Reshaping an antibody against a Cellulomonas STAS domain

An arginine, one helical turn from another and surrounded by small alanines, marked this largely helical site on a STAS domain-containing protein from Cellulomonas. The binder was an antibody Fv. Nothing was tested at the bench, so all structures and outcomes here were computed.

Target: MDGVAQVWGPEDRVGTVRVLATAEAVEITLTGEVDAELGEELDAAARVVHEYGLPVRMDATDVTFMDSTGVRLIARCYANGPVTVTASPTVRFLLEILAMDDVLAAPQ

Starting Fv: VH: QVQLVQSGAELKKPGASVKLSCKASGYTFERHIISWVKQATGQGLEWIGEILSGLNFIYYNEKFKGRATLTADKSTSTAYMELRSLRSEDSAVYFCARTAKMFVFGIWGTGTTVTVSS VL: DIQMTQSPSSLSASVGDRVTITCKASDHIYNLLAWYQQKPGQAPRLLISGASTLETGVPSRFSGSGTGKDYTLTISSLQPEDFATYYCQQIDDPPFTFGGGTKVEIK

The two are predicted to dock like this:
Amino acid sequence: MDGVAQVWGPEDRVGTVRVLATAEAVEITLTGEVDAELGEELDAAARVVHEYGLPVRMDATDVTFMDSTGVRLIARCYANGPVTVTASPTVRFLLEILAMDDVLAAPQ
Amino acid sequence: QVQLVQSGAELKKPGASVKLSCKASGYTFERHIISWVKQATGQGLEWIGEILSGLNFIYYNEKFKGRATLTADKSTSTAYMELRSLRSEDSAVYFCARTAKMFVFGIWGTGTTVTVSS
Amino acid sequence: DIQMTQSPSSLSASVGDRVTITCKASDHIYNLLAWYQQKPGQAPRLLISGASTLETGVPSRFSGSGTGKDYTLTISSLQPEDFATYYCQQIDDPPFTFGGGTKVEIK
Repeated sequence: MDGVAQVWGPEDRVGTVRVLATAEAVEITLTGEVDAELGEELDAAARVVHEYGLPVRMDATDVTFMDSTGVRLIARCYANGPVTVTASPTVRFLLEILAMDDVLAAPQ
Repeated sequence: QVQLVQSGAELKKPGASVKLSCKASGYTFERHIISWVKQATGQGLEWIGEILSGLNFIYYNEKFKGRATLTADKSTSTAYMELRSLRSEDSAVYFCARTAKMFVFGIWGTGTTVTVSS
Repeated sequence: DIQMTQSPSSLSASVGDRVTITCKASDHIYNLLAWYQQKPGQAPRLLISGASTLETGVPSRFSGSGTGKDYTLTISSLQPEDFATYYCQQIDDPPFTFGGGTKVEIK
């Protein structure tokens, strides 16, 4: 585990953000409700992605809700370089409606 | 094959309203955001707001909130922008644009010229 | 609101010249920047997305670069059809503001 920076949203944890930079990718894990209450953590994650300039692997399998602030993180990552998202059904539906579904990892 | 065709030029008096249309073809209308952009001489381009009819999502530039109303009719694949209480500074060309991936404006409408004469 | 400061506001150039246009954002926009070309009487045309991605059908003499707050559009060898006005736009944080434009004219 070659982590350099980690960003958390640990307070009363309706949602969380975790960032781990490895030698080959920035790994982002999102859980729970991803909305404006995580704004600072999502911004910090975007800064880490931008600083390292590596491909992004995003695990959103445990996300139960996402609004435009979460979509903005995905857009910011995509503007940096390659990004793949492993999505919960909720996130998959949102990305498909927004015509962003090409970021989705292959099922299973 | 994707096209956005806008309504014809409008000549209006101050205080009136105008409702501009933007008819889409060649794609699934409700799955793409339509933005509206104002271009006045000497002021460049200003984003007015956006609408995604598939989610009933509408977002306005605060500068135009309260005067602009964005609507859409999915059955005719047409987006509308109504601008109320017209002033001379509302004289401009108004474009609709469909967003592409990364939310850039990949397809632009033909533009509608609105002239507000005092 | 994120302000986009575009420079120069106009320039004169000859066919074959290398042209460079800059945009500075008032805040970090994470490469969420587009470049448009507009000719008189026409709608804008998308050239570059994501700061550096060339759109399909746009000639390879166009390129975009930059990161953070500072972005550049380059035309490597100006052609007659490139005399137009160019706009940058940030699409990171609404309202999605445009630069003031750069008019490229024949010298």

Numbering runs sequentially along each chain. Binder residues are marked VH or VL, and unmarked residues belong to the target. Each candidate was built on, and compared with, the best design so far, called the template.

1. VH F103→V / VL L32→S / VL D93→T / VL P94→M was predicted to be very harmful, and the Fv could not be placed reliably. In the template, VH F103 lay against V71, A75 and M100, VL L32 covered A75, R76 and A79, and VL D93 paired with R72. Shrinking two hydrophobic side chains while removing a charge probably cost too much.

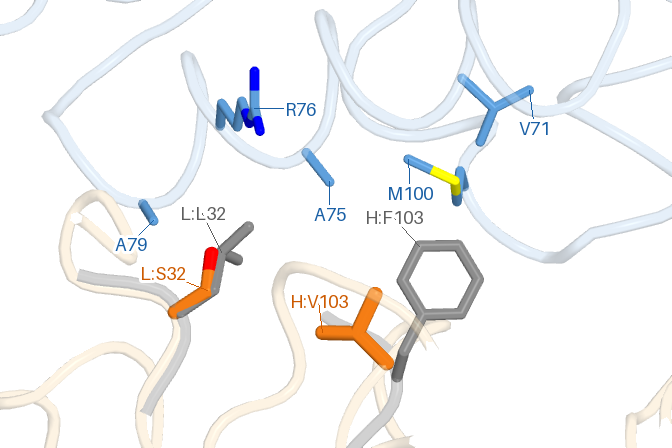
VH F103→V and VL L32→S, laid onto the template's pose near A75, R76 and M100, with old side chains gray, new ones orange and target residues blue. Here and below, any dashes link polar atoms that lie close in one sampled model; a bond that most other predictions lack is treated as absent in the text.

2. VH R31→I / VH L55→K / VH M102→K / VL Y30→F was disfavored by the calculation. VH I31 lost the hydrogen bond to the E96 backbone, VH K55 moved from I97 to F93, VH K102 kept Y78 but left A79, and VL F30 no longer reached H50. Lysines may have been poor replacements on such nonpolar surfaces.

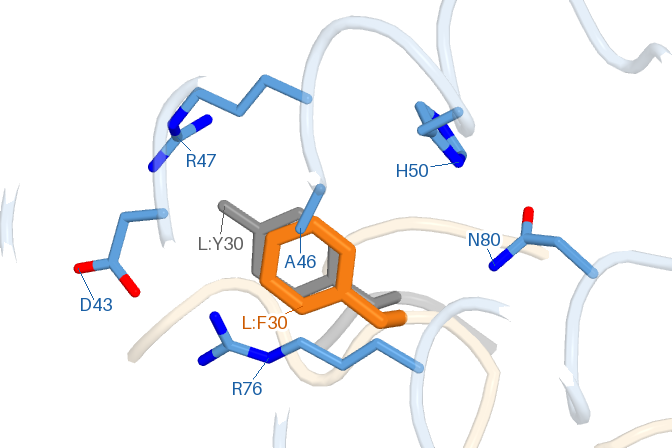
VL Y30→F beside A46, R47, H50 and R76.

3. VH K101→R / VL Y30→T / VL L32→F / VL D92→S was strongly disfavored, leaving no dependable pose. VH K101 had engaged Y78 and D102, while VL Y30 had spread across A46, R47, H50 and R76. Serine could not reproduce the salt bridge from VL D92 to R76, though no single change could be blamed.

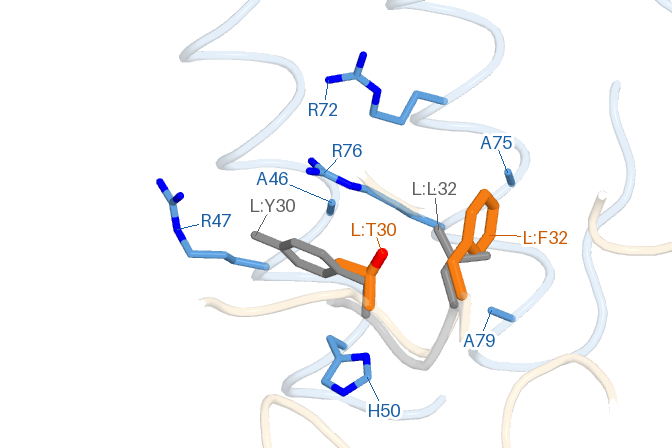
VL Y30→T and VL L32→F, laid onto the template's pose near H50, R76 and A79.

4. VH L52→G / VL Y30→L / VL L32→Y / VL D92→R was also predicted to do great harm, and its placement was uncertain. VH L52 had only grazed I97 and L98, but the three VL positions all bordered R76. An arginine in place of the aspartate would presumably have repelled it.

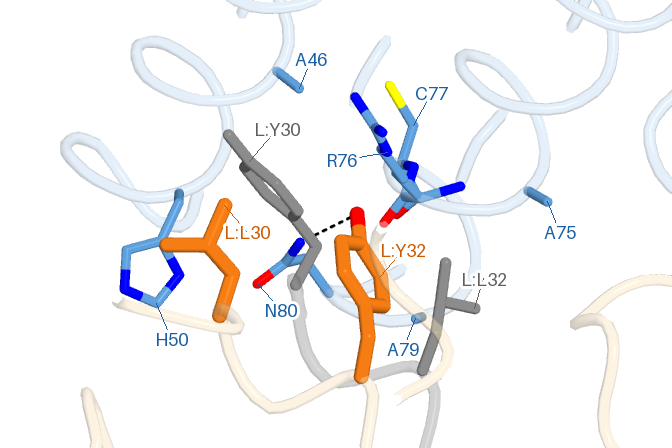
VL L32→Y and VL Y30→L near H50, R76 and A79.

5. VL G50→I was predicted to be helpful and became the template. Glycine had scarcely reached A79, whereas isoleucine rested on both Y78 and A79, apparently covering unused hydrophobic surface. VH L52 settled onto I97 and VH M102 traded A79 for M100, although VH R31 lost its bond to the E96 backbone.

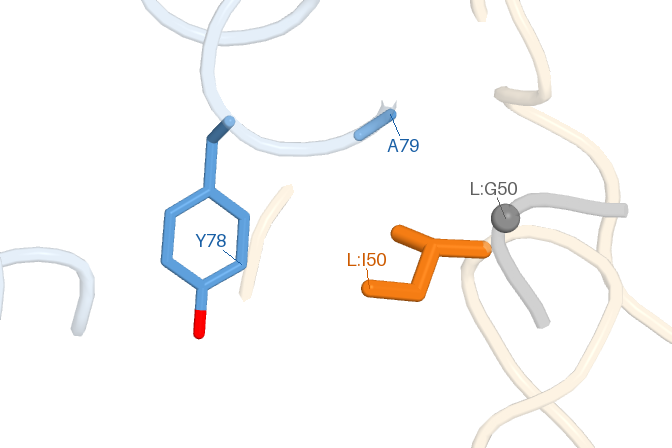
VL G50→I beside Y78 and A79.

6. VL D92→Y, made alone, was heavily disfavored by the calculation. The aspartate had formed salt bridges with R72 and R76. Tyrosine lay against R76 and bonded to it through the backbone, but brought no charge, and VL Y30 slipped off A46 and R76. VL D93 picked up R76, evidently without making good the loss.

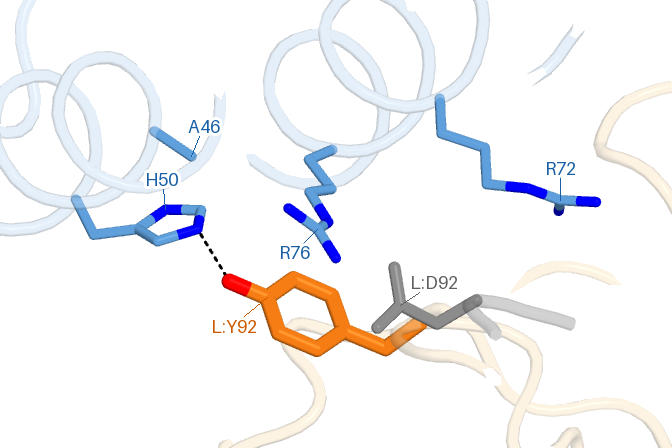
VL D92→Y beside R72 and R76.

7. VH K101→E was predicted to be severely harmful. Lysine had hydrogen-bonded to Y78 and paired with D102; the Fv now adopted a different pose, with the glutamate just brushing H50. Repulsion from D102 was a plausible cause.

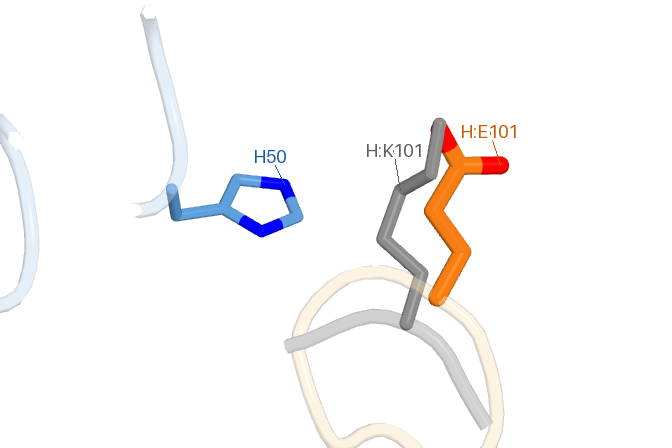
VH K101→E near H50, with the template laid onto the new pose.

8. VH I33→F / VL H28→Y was predicted to be harmless but brought no clear gain, so the template stayed. VH F33 still lay on L98, and VL Y28 still lay on H50, without the histidine's hydrogen bond. Both positions seemed to have room for a larger ring.

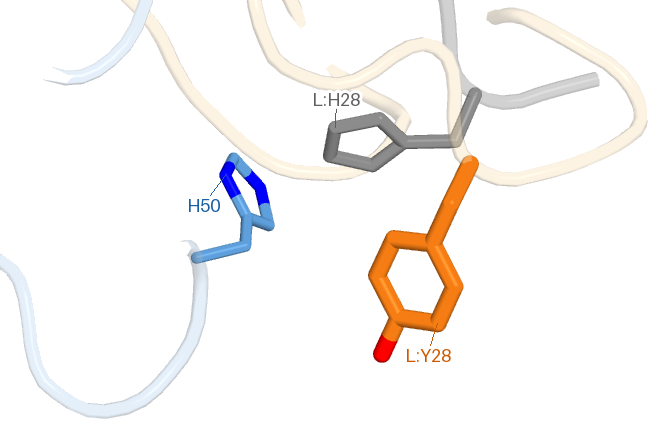
VL H28→Y beside H50.

9. VH L52→I / VH F103→L / VL Y30→D / VL D92→N was sharply disfavored and gave no trustworthy pose. The original residues had held I97 (VH L52), V71 and L98 (VH F103), and the surface around R76 (VL Y30 and VL D92). Asparagine kept the aspartate's shape without its charge, one likely liability among several.

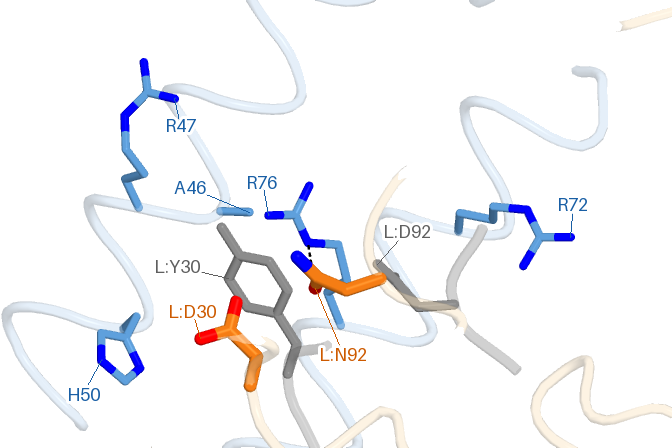
VL Y30→D and VL D92→N near H50, R72 and R76.

10. VH I33→V / VH L55→Y / VL N31→I / VL D92→E was predicted to be very harmful, again without a settled pose. VH I33 and VH L55 had touched L98 and F93, and isoleucine could not replace the side-chain hydrogen bonding of VL N31 to the A79 backbone. Glutamate preserved the charge, but its extra length could not be judged in this company.

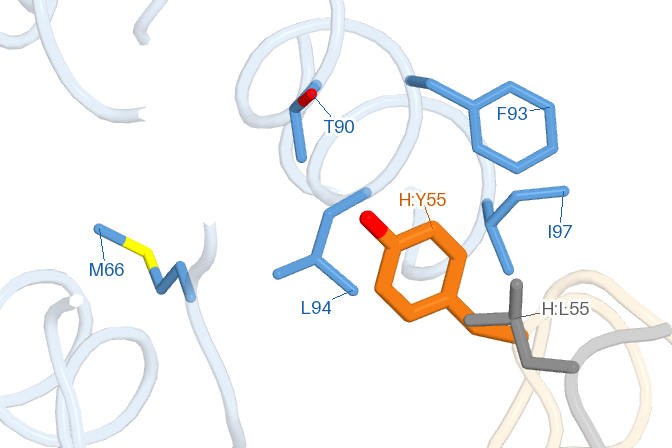
VH L55→Y near F93, L94 and I97.

11. VH H32→W / VH F103→L / VL H28→F / VL L32→M was disfavored. VH W32 gained A99, but VH L103 left V71 and only skimmed L98, VL F28 lost the hydrogen bond to H50, and VL M32 gave up A79. The thinner packing probably outweighed the new contact.

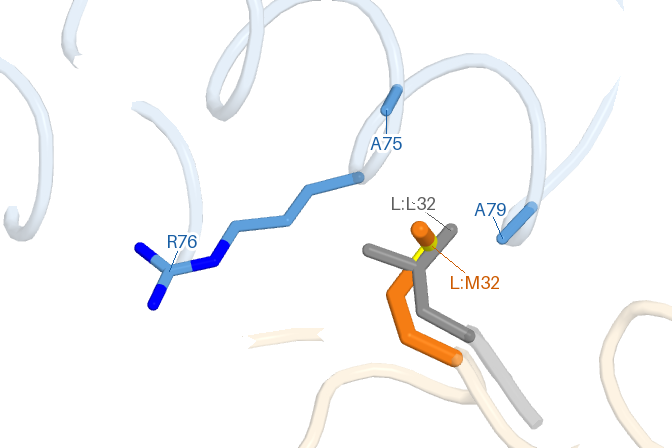
VL L32→M beside A75, R76 and A79.

12. VH R31→E / VH L55→F / VH A100→I / VL L32→G was predicted to be harmful. VH F55 added I97 to its contact with F93, while VH E31 and VH I100 stayed peripheral. Glycine abandoned the VL L32 contacts with A75, R76 and A79, perhaps the costliest loss.

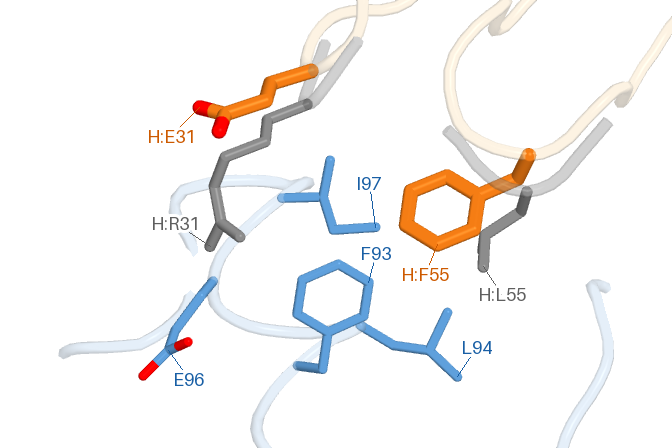
VH L55→F and VH R31→E near F93, E96 and I97.

13. VH L52→F / VL Y30→L / VL D92→N / VL D93→E was strongly disfavored by the calculation, and the pose shifted. VH F52 reached L98 as well as I97, but VL L30 left R76. VL N92 offered R76 only hydrogen bonds, and VL E93 moved from R72 toward the like charge of D43. Neither position kept its salt bridging, which likely mattered most.

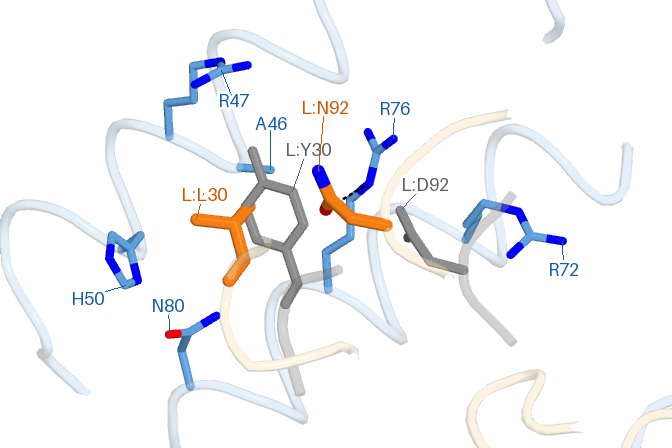
VL Y30→L and VL D92→N near H50, R72 and R76.

14. VL Y30→W / VL D93→Q came out as roughly neutral in the prediction and was not kept. Tryptophan preserved the tyrosine's contacts and added R47; glutamine stayed against R72 without the salt bridge. Either that bridge was dispensable or the larger ring compensated.

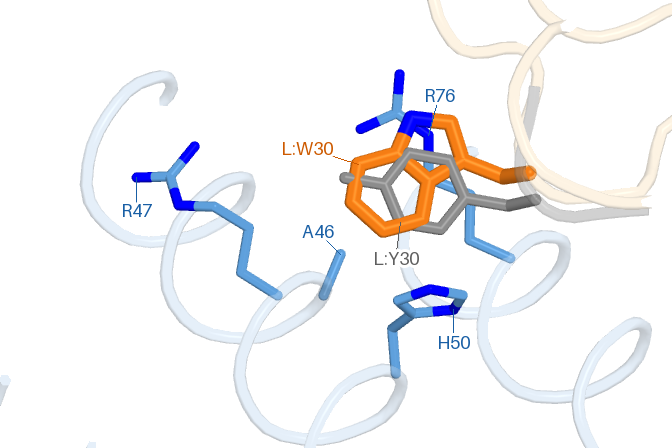
VL Y30→W beside A46, R47, H50 and R76.

15. VH L52→I / VH M102→L was favored by the calculation, and both changes entered the template. VH I52 remained on I97. VH L102 kept A75 and M100, released Y78 and made a backbone hydrogen bond with L98, while VH K101 gained one to the A99 backbone. The branched side chains may have seated the loops more closely.

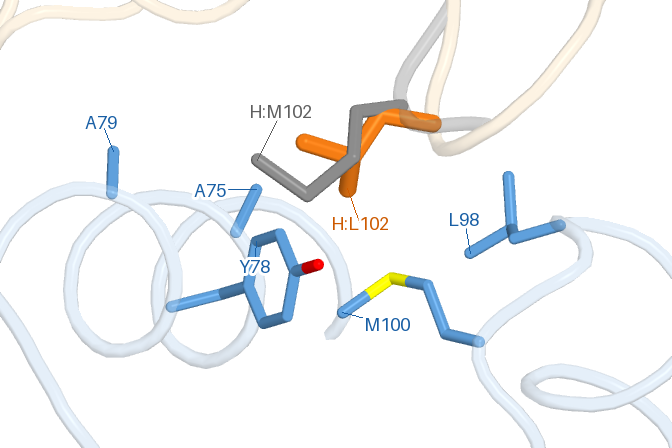
VH M102→L among A75, Y78, L98 and M100.

16. VH L102→H / VH F103→Y / VL Y30→F / VL L32→V was predicted to do substantial harm. VH H102 exchanged A75, M100 and the L98 backbone bond for Y78, VH Y103 lost L98, and VL V32 retained only R76. VL F30 gained R47 and a backbone bond to N80, but more polar rings probably suited the hydrophobic patch poorly.

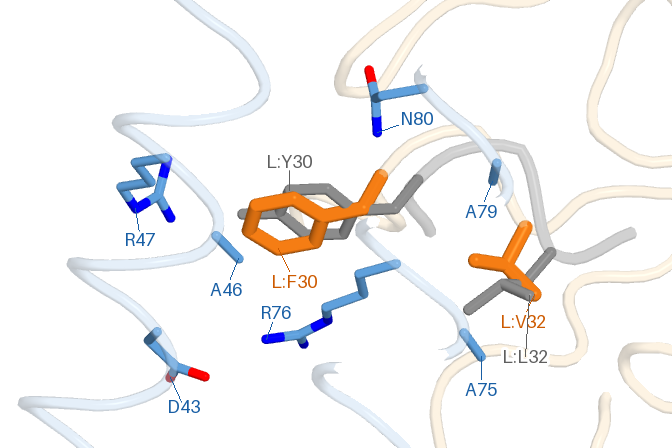
VL Y30→F and VL L32→V near A46, R76 and A79.

17. VH R31→T / VL D92→Y was strongly disfavored. VH T31 touched I97 instead of pairing with E96, and VL Y92 again replaced the R76 salt bridge with packing and a backbone bond. The bonds to the L98 and A99 backbone also vanished. Given the sixth candidate, the tyrosine alone might have sufficed.

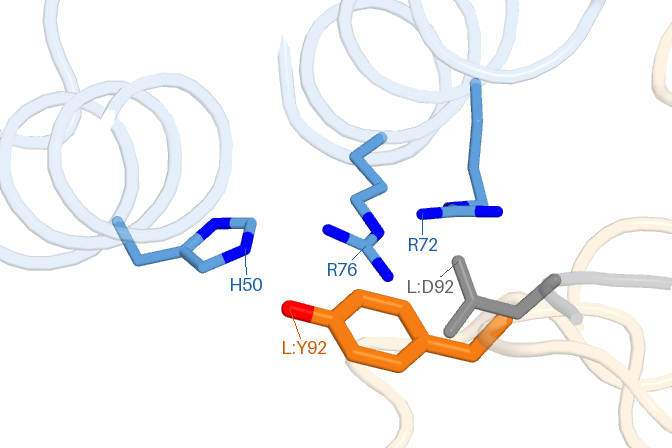
VL D92→Y near H50, R72 and R76.

18. VH E30→D / VH A100→S / VH K101→P / VL T53→N was predicted to be helpful, and all four were carried forward. Only VH D30 grazed the target, at I97, and proline surrendered the lysine's contacts with Y78, A99 and D102. Nearby, VH R31 traded its E96 salt bridge for one with D101 and bonded to the E96 backbone, while VH H32 made a backbone bond with I97. Proline may have stiffened the loop, but the new residues' own contacts did not explain the gain.

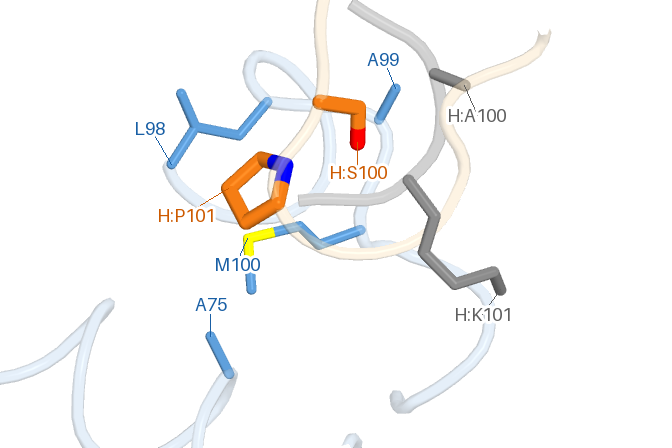
VH K101→P and VH A100→S near L98, A99 and M100, with the template laid onto the new pose.

That candidate was the best overall, strongly favored over the start and with a confidently modelled interface. It carried VH E30→D / VH L52→I / VH A100→S / VH K101→P / VH M102→L / VL G50→I / VL T53→N.

Final Fv: VH: QVQLVQSGAELKKPGASVKLSCKASGYTFDRHIISWVKQATGQGLEWIGEIISGLNFIYYNEKFKGRATLTADKSTSTAYMELRSLRSEDSAVYFCARTSPLFVFGIWGTGTTVTVSS VL: DIQMTQSPSSLSASVGDRVTITCKASDHIYNLLAWYQQKPGQAPRLLISIASNLETGVPSRFSGSGTGKDYTLTISSLQPEDFATYYCQQIDDPPFTFGGGTKVEIK

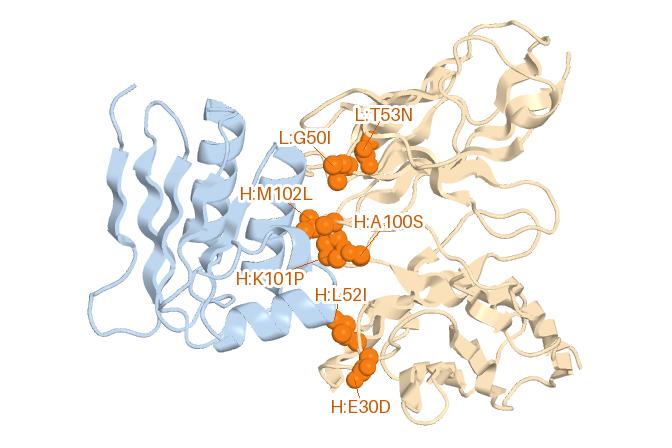
The final complex, with the target pale blue, the binder pale orange and side chains that differ from the start as orange spheres.

The predictions favored acidic residues facing the target's arginines, above all aspartate at VL 92 against R76; the charge at VL 93, facing R72, appeared more negotiable. Around them they favored a large aromatic at VL 30 over A46, R47, H50 and R76, leucine at VL 32 over A75 and A79, asparagine at VL 31 for the A79 backbone, and isoleucine at VL 50 on Y78 and A79.

On the VH side, they favored hydrophobic coverage: leucine at VH 102 and phenylalanine at VH 103 around M100, isoleucines at VH 33 and VH 52 on L98, and leucine at VH 55 on F93, L94 and I97. VH R31 and VH H32 secured the edge through D101 and the target's backbone. Single changes argued against tyrosine at VL 92 and glutamate at VH 101, although the lysine there proved replaceable. Combined changes suggested, less firmly, avoiding smaller residues at VL 32 and VH 103 and polar ones at VH 102.